The target is chorismate mutase from Alphaproteobacteria.

Target sequence: MTLTKPQAVQCQSLTEIREQIDRMDRLIVPLLAERLSYVAQAAAFKPTRADAVVPWRVEDVVSKAKSHAAECGMDLPTIEAIYRALVAASIAHEEQVWDTLNTKE

Starting minibinder sequence: GPYAGLSPEERMMARGEVQYRMIQSVKARALASGDRAIAERMIDEVVAELRRRFGETNAREAYEDLMDWLDRQ

The predicted pose of the binder on its target:
């Protein structure tokens, strides 16, 4: 998949803008859900709960996201803020899944 | 230590940045070596240093990632 600068529809009102954002969110959320499913699968490969936190991997993910954003012409501070929050939420979810796998019979 | 006065989040970022730079540096050196055996030795040395400085958890995953990356070159 080639990441190119997207072309937004020129909107004429806040109502139309909000409709386009709502449409985009319907596309984005399923992708985030799929990403989170792979994060959840990683929990089974971690010997300890602390292994859900891999600081160099966080930096790697953020760096790659910034590279993708650059190809799309997206503001780099914006994608960094988004991806650090995404990764933090993902780690918390992985920890919860790890607990489910390792603290019950 | 070098992380005194930082929040837990700031400490994690600082540690992550150091580890990430070590990993990127060895990738560049391994590619420049042009020899698989030399590249593997460089990776082993960096992973041993990561283990010594940051513990087994980070080192183990870095090794797996670096070897997978090397196999794709």

Nothing here is measured at the bench: every structure and every effect on binding is a computed prediction.

## Trial 1: T57->H/R60->Y

Applied to the starting design, T57->H/R60->Y is predicted to favor binding. In binder helix 3, T57 hydrogen-bonds to target D51, while R60 forms a salt bridge with D51 and touches P47. The new H57 lies against target K46, P47 and D51, and Y60 makes no lasting contact. Broader packing may outweigh the lost polar bonds, but neither replacement can be credited alone. Both pass into the parent, the best design so far, on which the next trial builds.

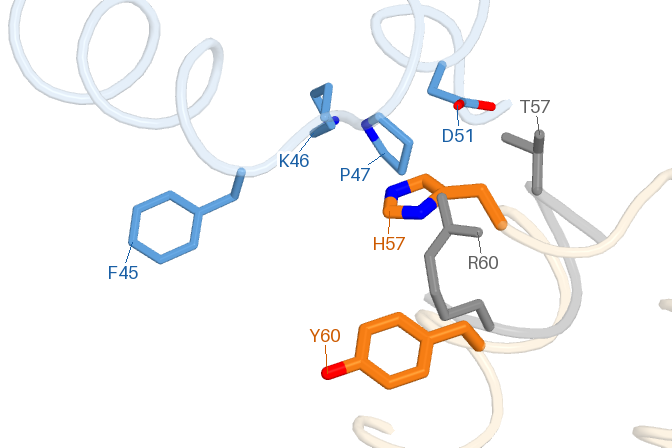
T57->H/R60->Y, with the old side chains in gray, the new ones in orange, and target F45, K46, P47 and D51 in blue. Each close-up shows one of several predicted models, with close polar atoms joined by dashes; the text counts only contacts that most of the models share.

## Trial 2: E61->R

Assessed with E61->R, the binder is predicted to underperform the parent by a wide margin. E61, in helix 3, forms a salt bridge with target K46, whereas the arginine variant cannot be placed reliably on the target. Reversing the charge probably turns attraction into repulsion, and E61 stays.

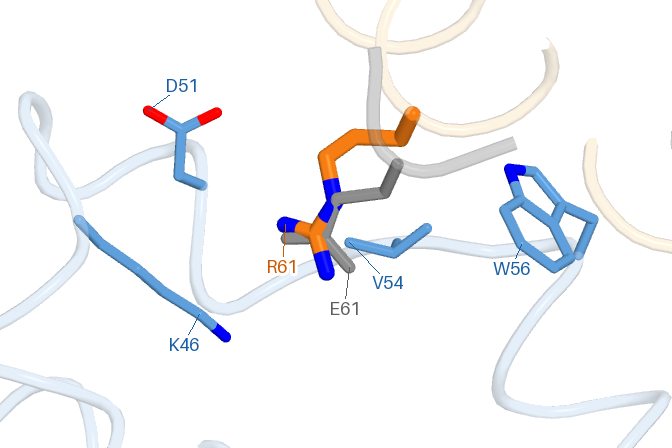
E61->R beside target K46, D51, V54 and W56.

## Trial 3: I23->L/H57->F

With I23->L/H57->F, the binder is expected to bind less tightly. In the parent, I23 of helix 1 rests on target W56, and H57 on target K46, P47 and D51. The variant has no dependable binding geometry, and this trial alone cannot apportion the loss. Neither replacement is kept.

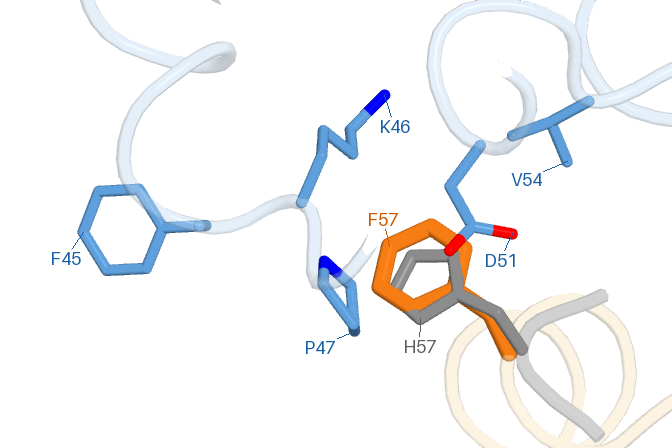
H57->F beside target F45, K46, P47 and D51.

## Trial 4: I23->L

On making I23->L alone, predicted binding stays about where it is. Leucine covers target W56 as isoleucine does, and binder Y20 gains a hydrogen bond to target D60. The preceding loss therefore probably comes from H57->F, which removes the ring's polar nitrogens, or from the combination. The parent retains I23.

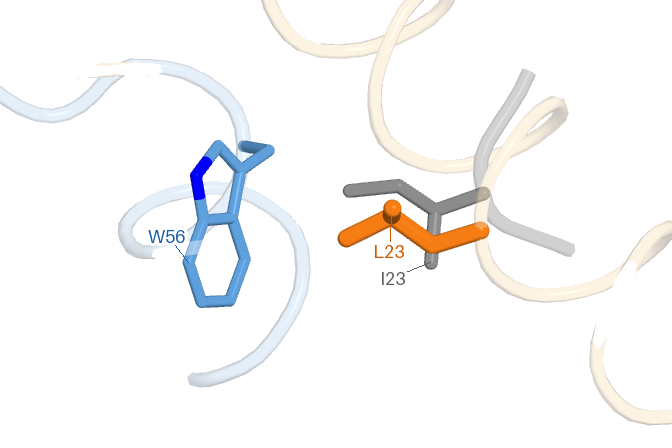
I23->L beside target W56.

## Trial 5: M12->R

For the M12->R variant, computed affinity stays roughly level with the parent's. M12, in helix 1, lies against target V53 and P55, while arginine only grazes P55. Losing this hydrophobic contact costs little, which suggests that it is peripheral. M12 remains.

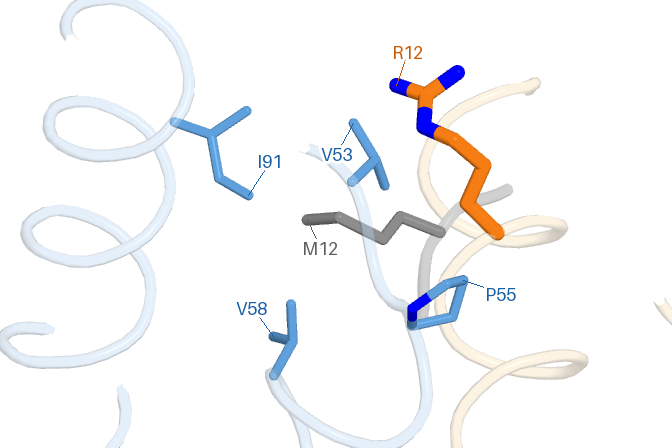
M12->R beside target V53, P55, V58 and I91.

## Trial 6: M12->R/Y20->F

The predicted effect of M12->R/Y20->F on binding is essentially null. R12 again only brushes target P55. In helix 1, F20 preserves tyrosine's packing against target E59, D60 and S63 but lacks the hydroxyl that bonds to S63. Since M12->R is neutral alone, that hydroxyl appears dispensable. The parent is unchanged.

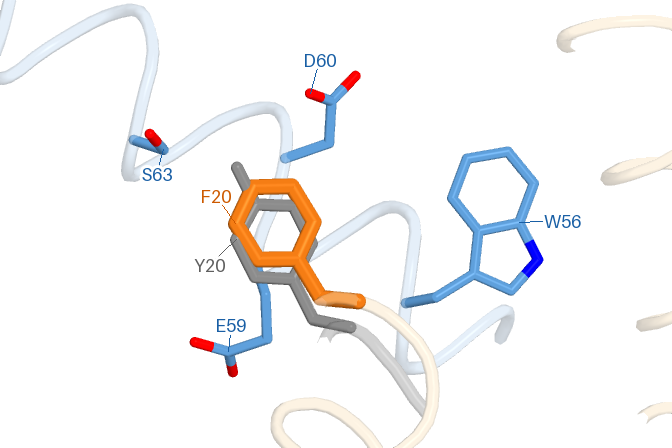
Y20->F beside target W56, E59, D60 and S63.

## Trial 7: G16->N

Applied to the parent, G16->N is predicted to disfavor binding strongly. G16, in helix 1, makes glancing contact with target P55, W56 and E59; with asparagine, no credible complex emerges. Having no side chain, glycine probably lets the helix approach more closely than a larger residue would. G16 is retained.

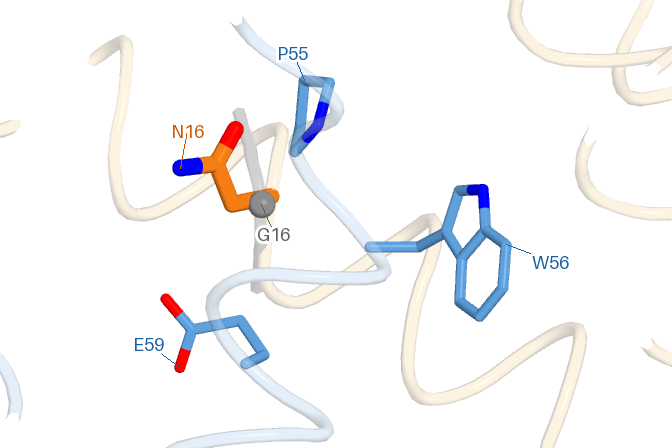
G16->N beside target P55, W56 and E59.

## Trial 8: E17->S/E61->H

Assessed with E17->S/E61->H, the binder falls far short of the parent in predicted binding, and its placement is uncertain. In helix 1, serine removes a negative charge lying against target E59, which might seem helpful, but also shortens a side chain that packs there. Histidine removes the carboxylate paired with target K46. Either replacement could be responsible, and both are dropped.

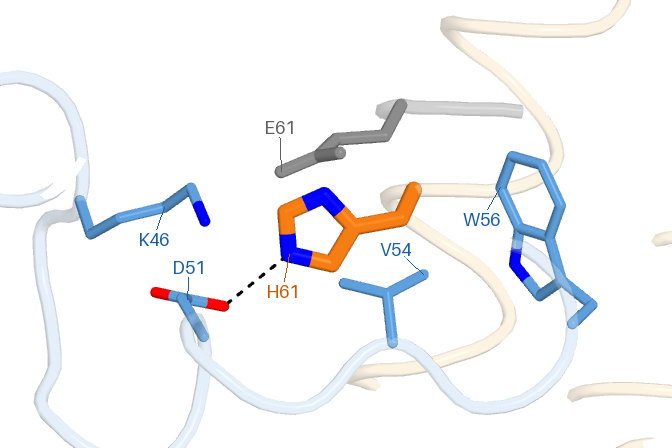
E61->H beside target K46, D51, V54 and W56.

## Trial 9: G16->E

With G16->E, the binder is expected to bind much less tightly. Where glycine skims target P55, W56 and E59, glutamate yields no trustworthy arrangement. Repulsion from E59 may contribute, but uncharged asparagine also fares badly, so crowding is the simpler inference. The parent keeps glycine.

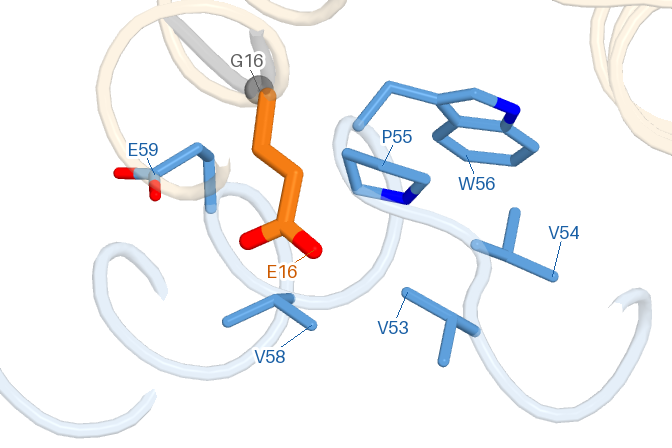
G16->E, laid onto the parent's pose, beside target P55, W56 and E59.

## Trial 10: H57->R

On making H57->R, predicted binding goes down sharply. Histidine fits against target K46, P47 and D51, but the arginine variant finds no well-defined position. Although arginine could in principle pair with D51, its long, flexible, positive side chain may be ill suited to a site bordered by K46. H57 stays.

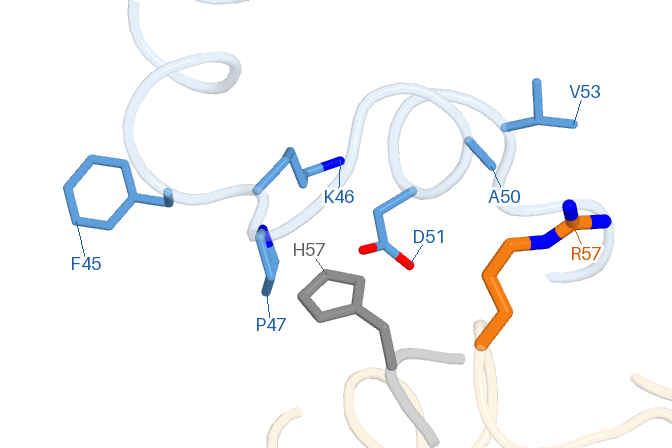
H57->R beside target F45, K46, P47 and D51.

## Trial 11: N58->I

For the N58->I variant, computed affinity rises relative to the parent's. N58, in helix 3, makes a backbone hydrogen bond to target W56; isoleucine instead packs against target V54. Binder Q19 gains a hydrogen bond to the W56 backbone, while H57 loses touch with target K46 and P47. Pairing two branched hydrophobic side chains plausibly helps, though these wider shifts may also matter. I58 joins the parent.

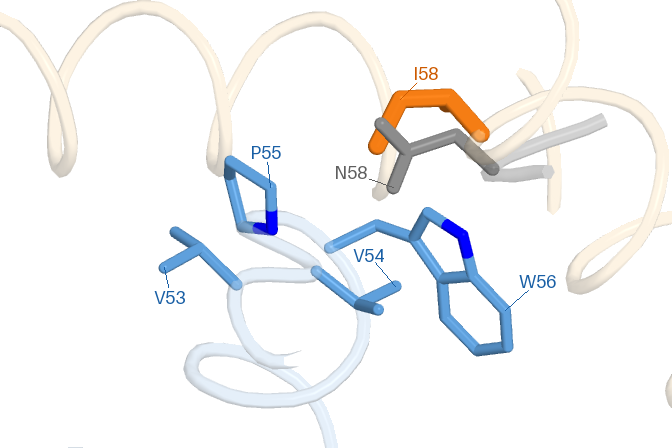
N58->I beside target V53, V54, P55 and W56.

## Trial 12: H57->L

The predicted effect of H57->L on binding is highly unfavorable. In the current parent, H57 touches target D51 and hydrogen-bonds to the backbone of target V53. Leucine keeps only the D51 contact. It has neither a flat ring nor a polar group, so hydrophobic bulk alone seems insufficient here. The replacement is discarded.

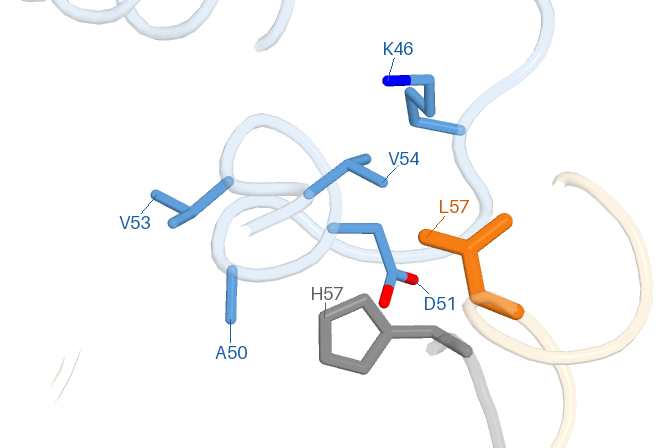
H57->L beside target K46, D51, V53 and V54.

## Trial 13: Q19->E

Applied to the parent, Q19->E is predicted to be roughly neutral for binding. At this helix 1 position, both residues lie against target W56 and hydrogen-bond to its backbone, and glutamate also reaches P55. Their similar shapes and shared ability to accept a hydrogen bond probably explain the tolerance. Q19 remains.

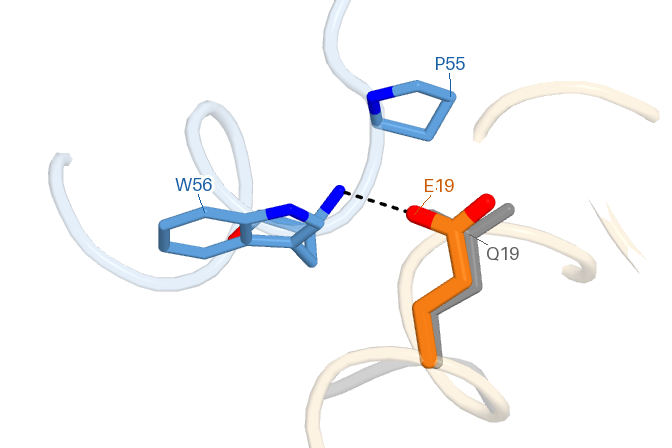
Q19->E beside target P55 and W56.

## Trial 14: E61->H

Assessed with E61->H alone, the binder is predicted to underperform the parent. Histidine keeps glutamate's contact with target V54, touches K46 and D51, and hydrogen-bonds to D51, but the K46 salt bridge disappears. Binder Y20 gains contact with target W56, while binder I58 and A62 lose theirs with V54 and W56, respectively. The new contacts apparently cannot repay the lost charge pair and packing, and E61 stays.

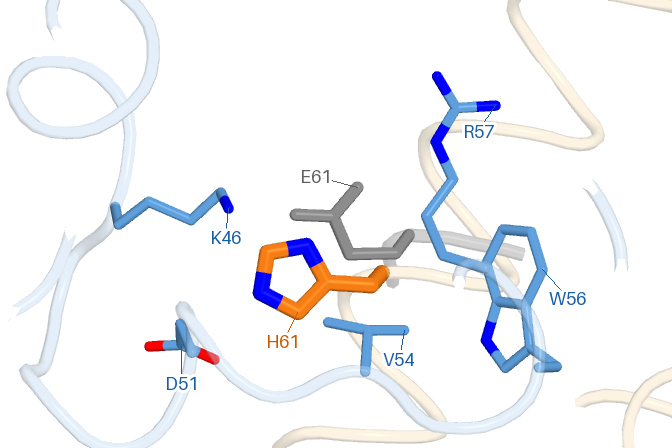
E61->H beside target K46, D51, V54, W56 and R57.

## Trial 15: M13->L

With M13->L, the binder is expected to bind about as tightly as the parent. M13, in helix 1, leans on target R84, whereas the shorter leucine scarcely reaches R84 or E59. Methionine's packing thus seems to contribute little. Leucine is not adopted.

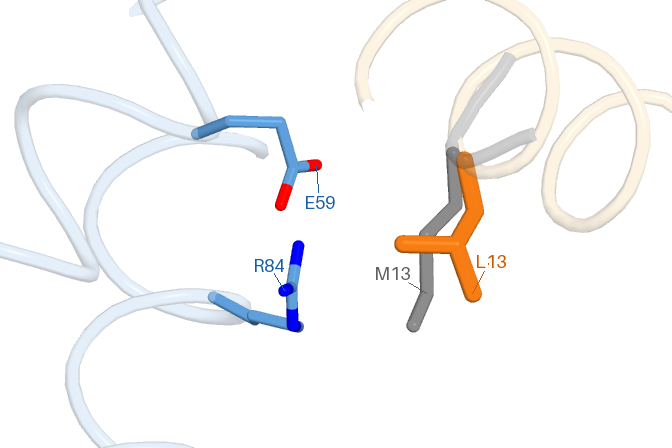
M13->L beside target E59 and R84.

## Trial 16: Q19->K/A62->L

On making Q19->K/A62->L, predicted binding drops steeply, leaving no reliable picture of the complex. Both Q19 and A62, in helix 3, contact target W56 in the parent. Lysine cannot accept a hydrogen bond through its side chain as glutamine and glutamate can, and leucine may overfill alanine's space. These possible causes cannot be separated, and neither replacement is kept.

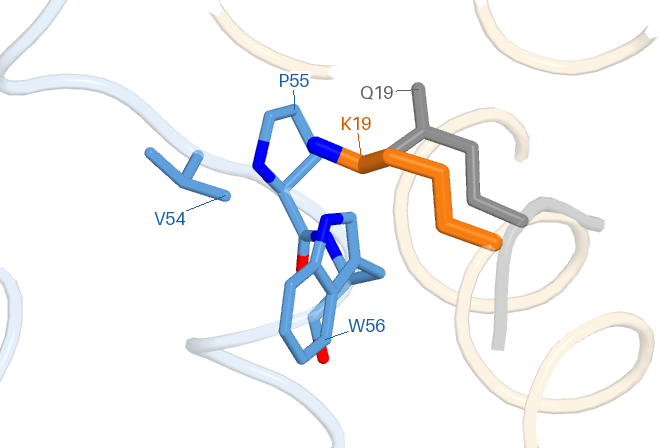
Q19->K, laid onto the parent's pose, beside target V54, P55 and W56.

## Trial 17: M13->R

For the M13->R variant, computed affinity rises above the parent's. Arginine preserves methionine's packing against target R84 and adds a salt bridge to target E80. This pairing, unavailable to methionine or leucine, appears to outweigh the nearby like charge of R84. R13 is carried forward.

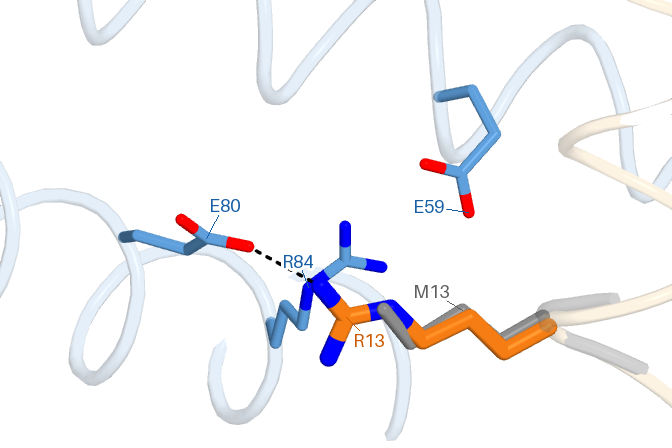
M13->R beside target E59, E80 and R84.

## Trial 18: H57->W

The predicted effect of H57->W on binding is favorable. Histidine touches target D51 and bonds to the V53 backbone; tryptophan gives up that bond but spreads across target F45, K46, P47 and D51. Binder I58 also gains a backbone hydrogen bond to target W56. The broad indole probably covers this patch more fully. Like histidine, and unlike phenylalanine, it has a ring NH, although the contacts show no role for that group in tryptophan. W57 enters the parent.

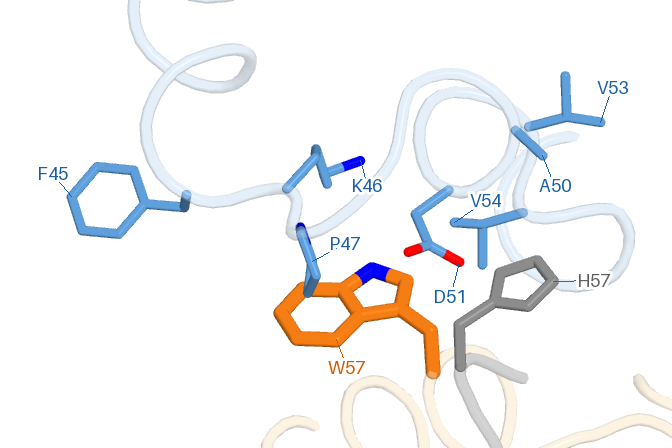
H57->W beside target F45, K46, P47 and D51.

## Trial 19: I23->W

Applied to the parent, I23->W is predicted to disfavor binding strongly. Tryptophan keeps isoleucine's contact with target W56 and extends to D60, while binder Q19 and E61 pick up contacts with target P55 and V54, respectively. However, binder Y20 shifts its hydrogen bond from target D60 to S63 and stops packing against S63, and binder I58 loses its backbone bond to W56. The bulky ring may unsettle the fit, though these exchanges do not fully explain so large a loss. I23 stays.

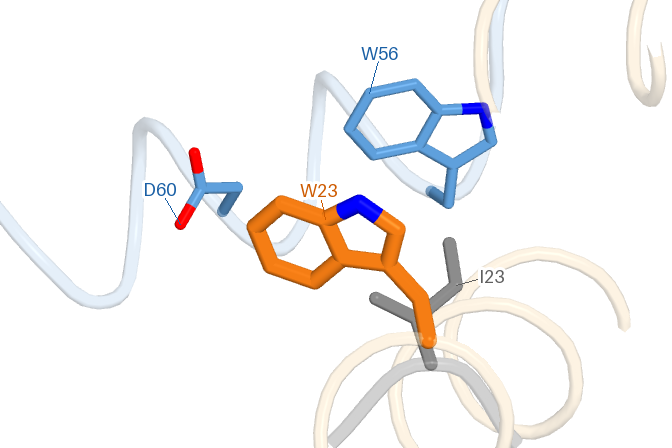
I23->W beside target W56 and D60.

## The resulting design

The best design is that of trial 18, which differs from the start by M13->R/T57->W/N58->I/R60->Y. It is predicted to bind far better than the start, with moderate confidence in the modelled interface.

Final sequence: GPYAGLSPEERMRARGEVQYRMIQSVKARALASGDRAIAERMIDEVVAELRRRFGEWIAYEAYEDLMDWLDRQ

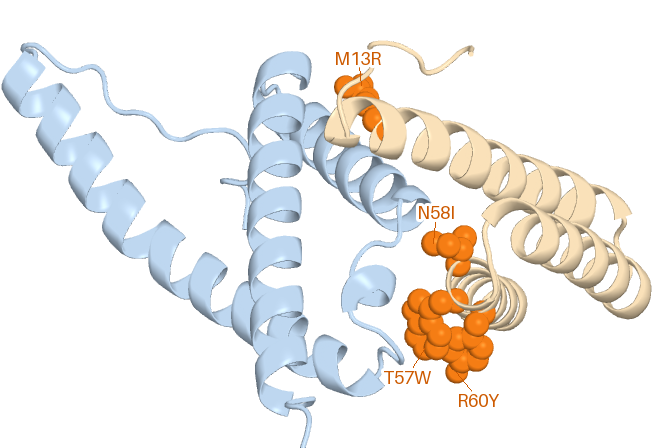
The whole final complex, with the target in pale blue, the binder in pale orange, and the side chains that differ from the start as orange spheres.

## What the target wants

The predictions favor a binder whose helices 1 and 3 close around target W56, using Q19, Y20, I23, A62 and D65. On helix 3, they favor tryptophan at 57 against target F45, K46, P47 and D51, isoleucine at 58 against target V54, and glutamate at 61 paired with target K46. Y60 has no demonstrated benefit of its own.

On helix 1, they favor arginine at 13 to reach target E80, glycine at 16, and a medium aliphatic side chain at 23, either isoleucine or leucine. There is latitude for methionine or arginine at 12, glutamine or glutamate at 19, and apparently tyrosine or phenylalanine at 20.

The predictions argue against asparagine or glutamate at 16, tryptophan at 23, arginine or histidine at 61, and arginine, leucine or probably phenylalanine at 57. Lysine at 19 combined with leucine at 62 is also disfavored. Added bulk thus appears useful as a broad ring at binder position 57, but risky in the close quarters around target W56.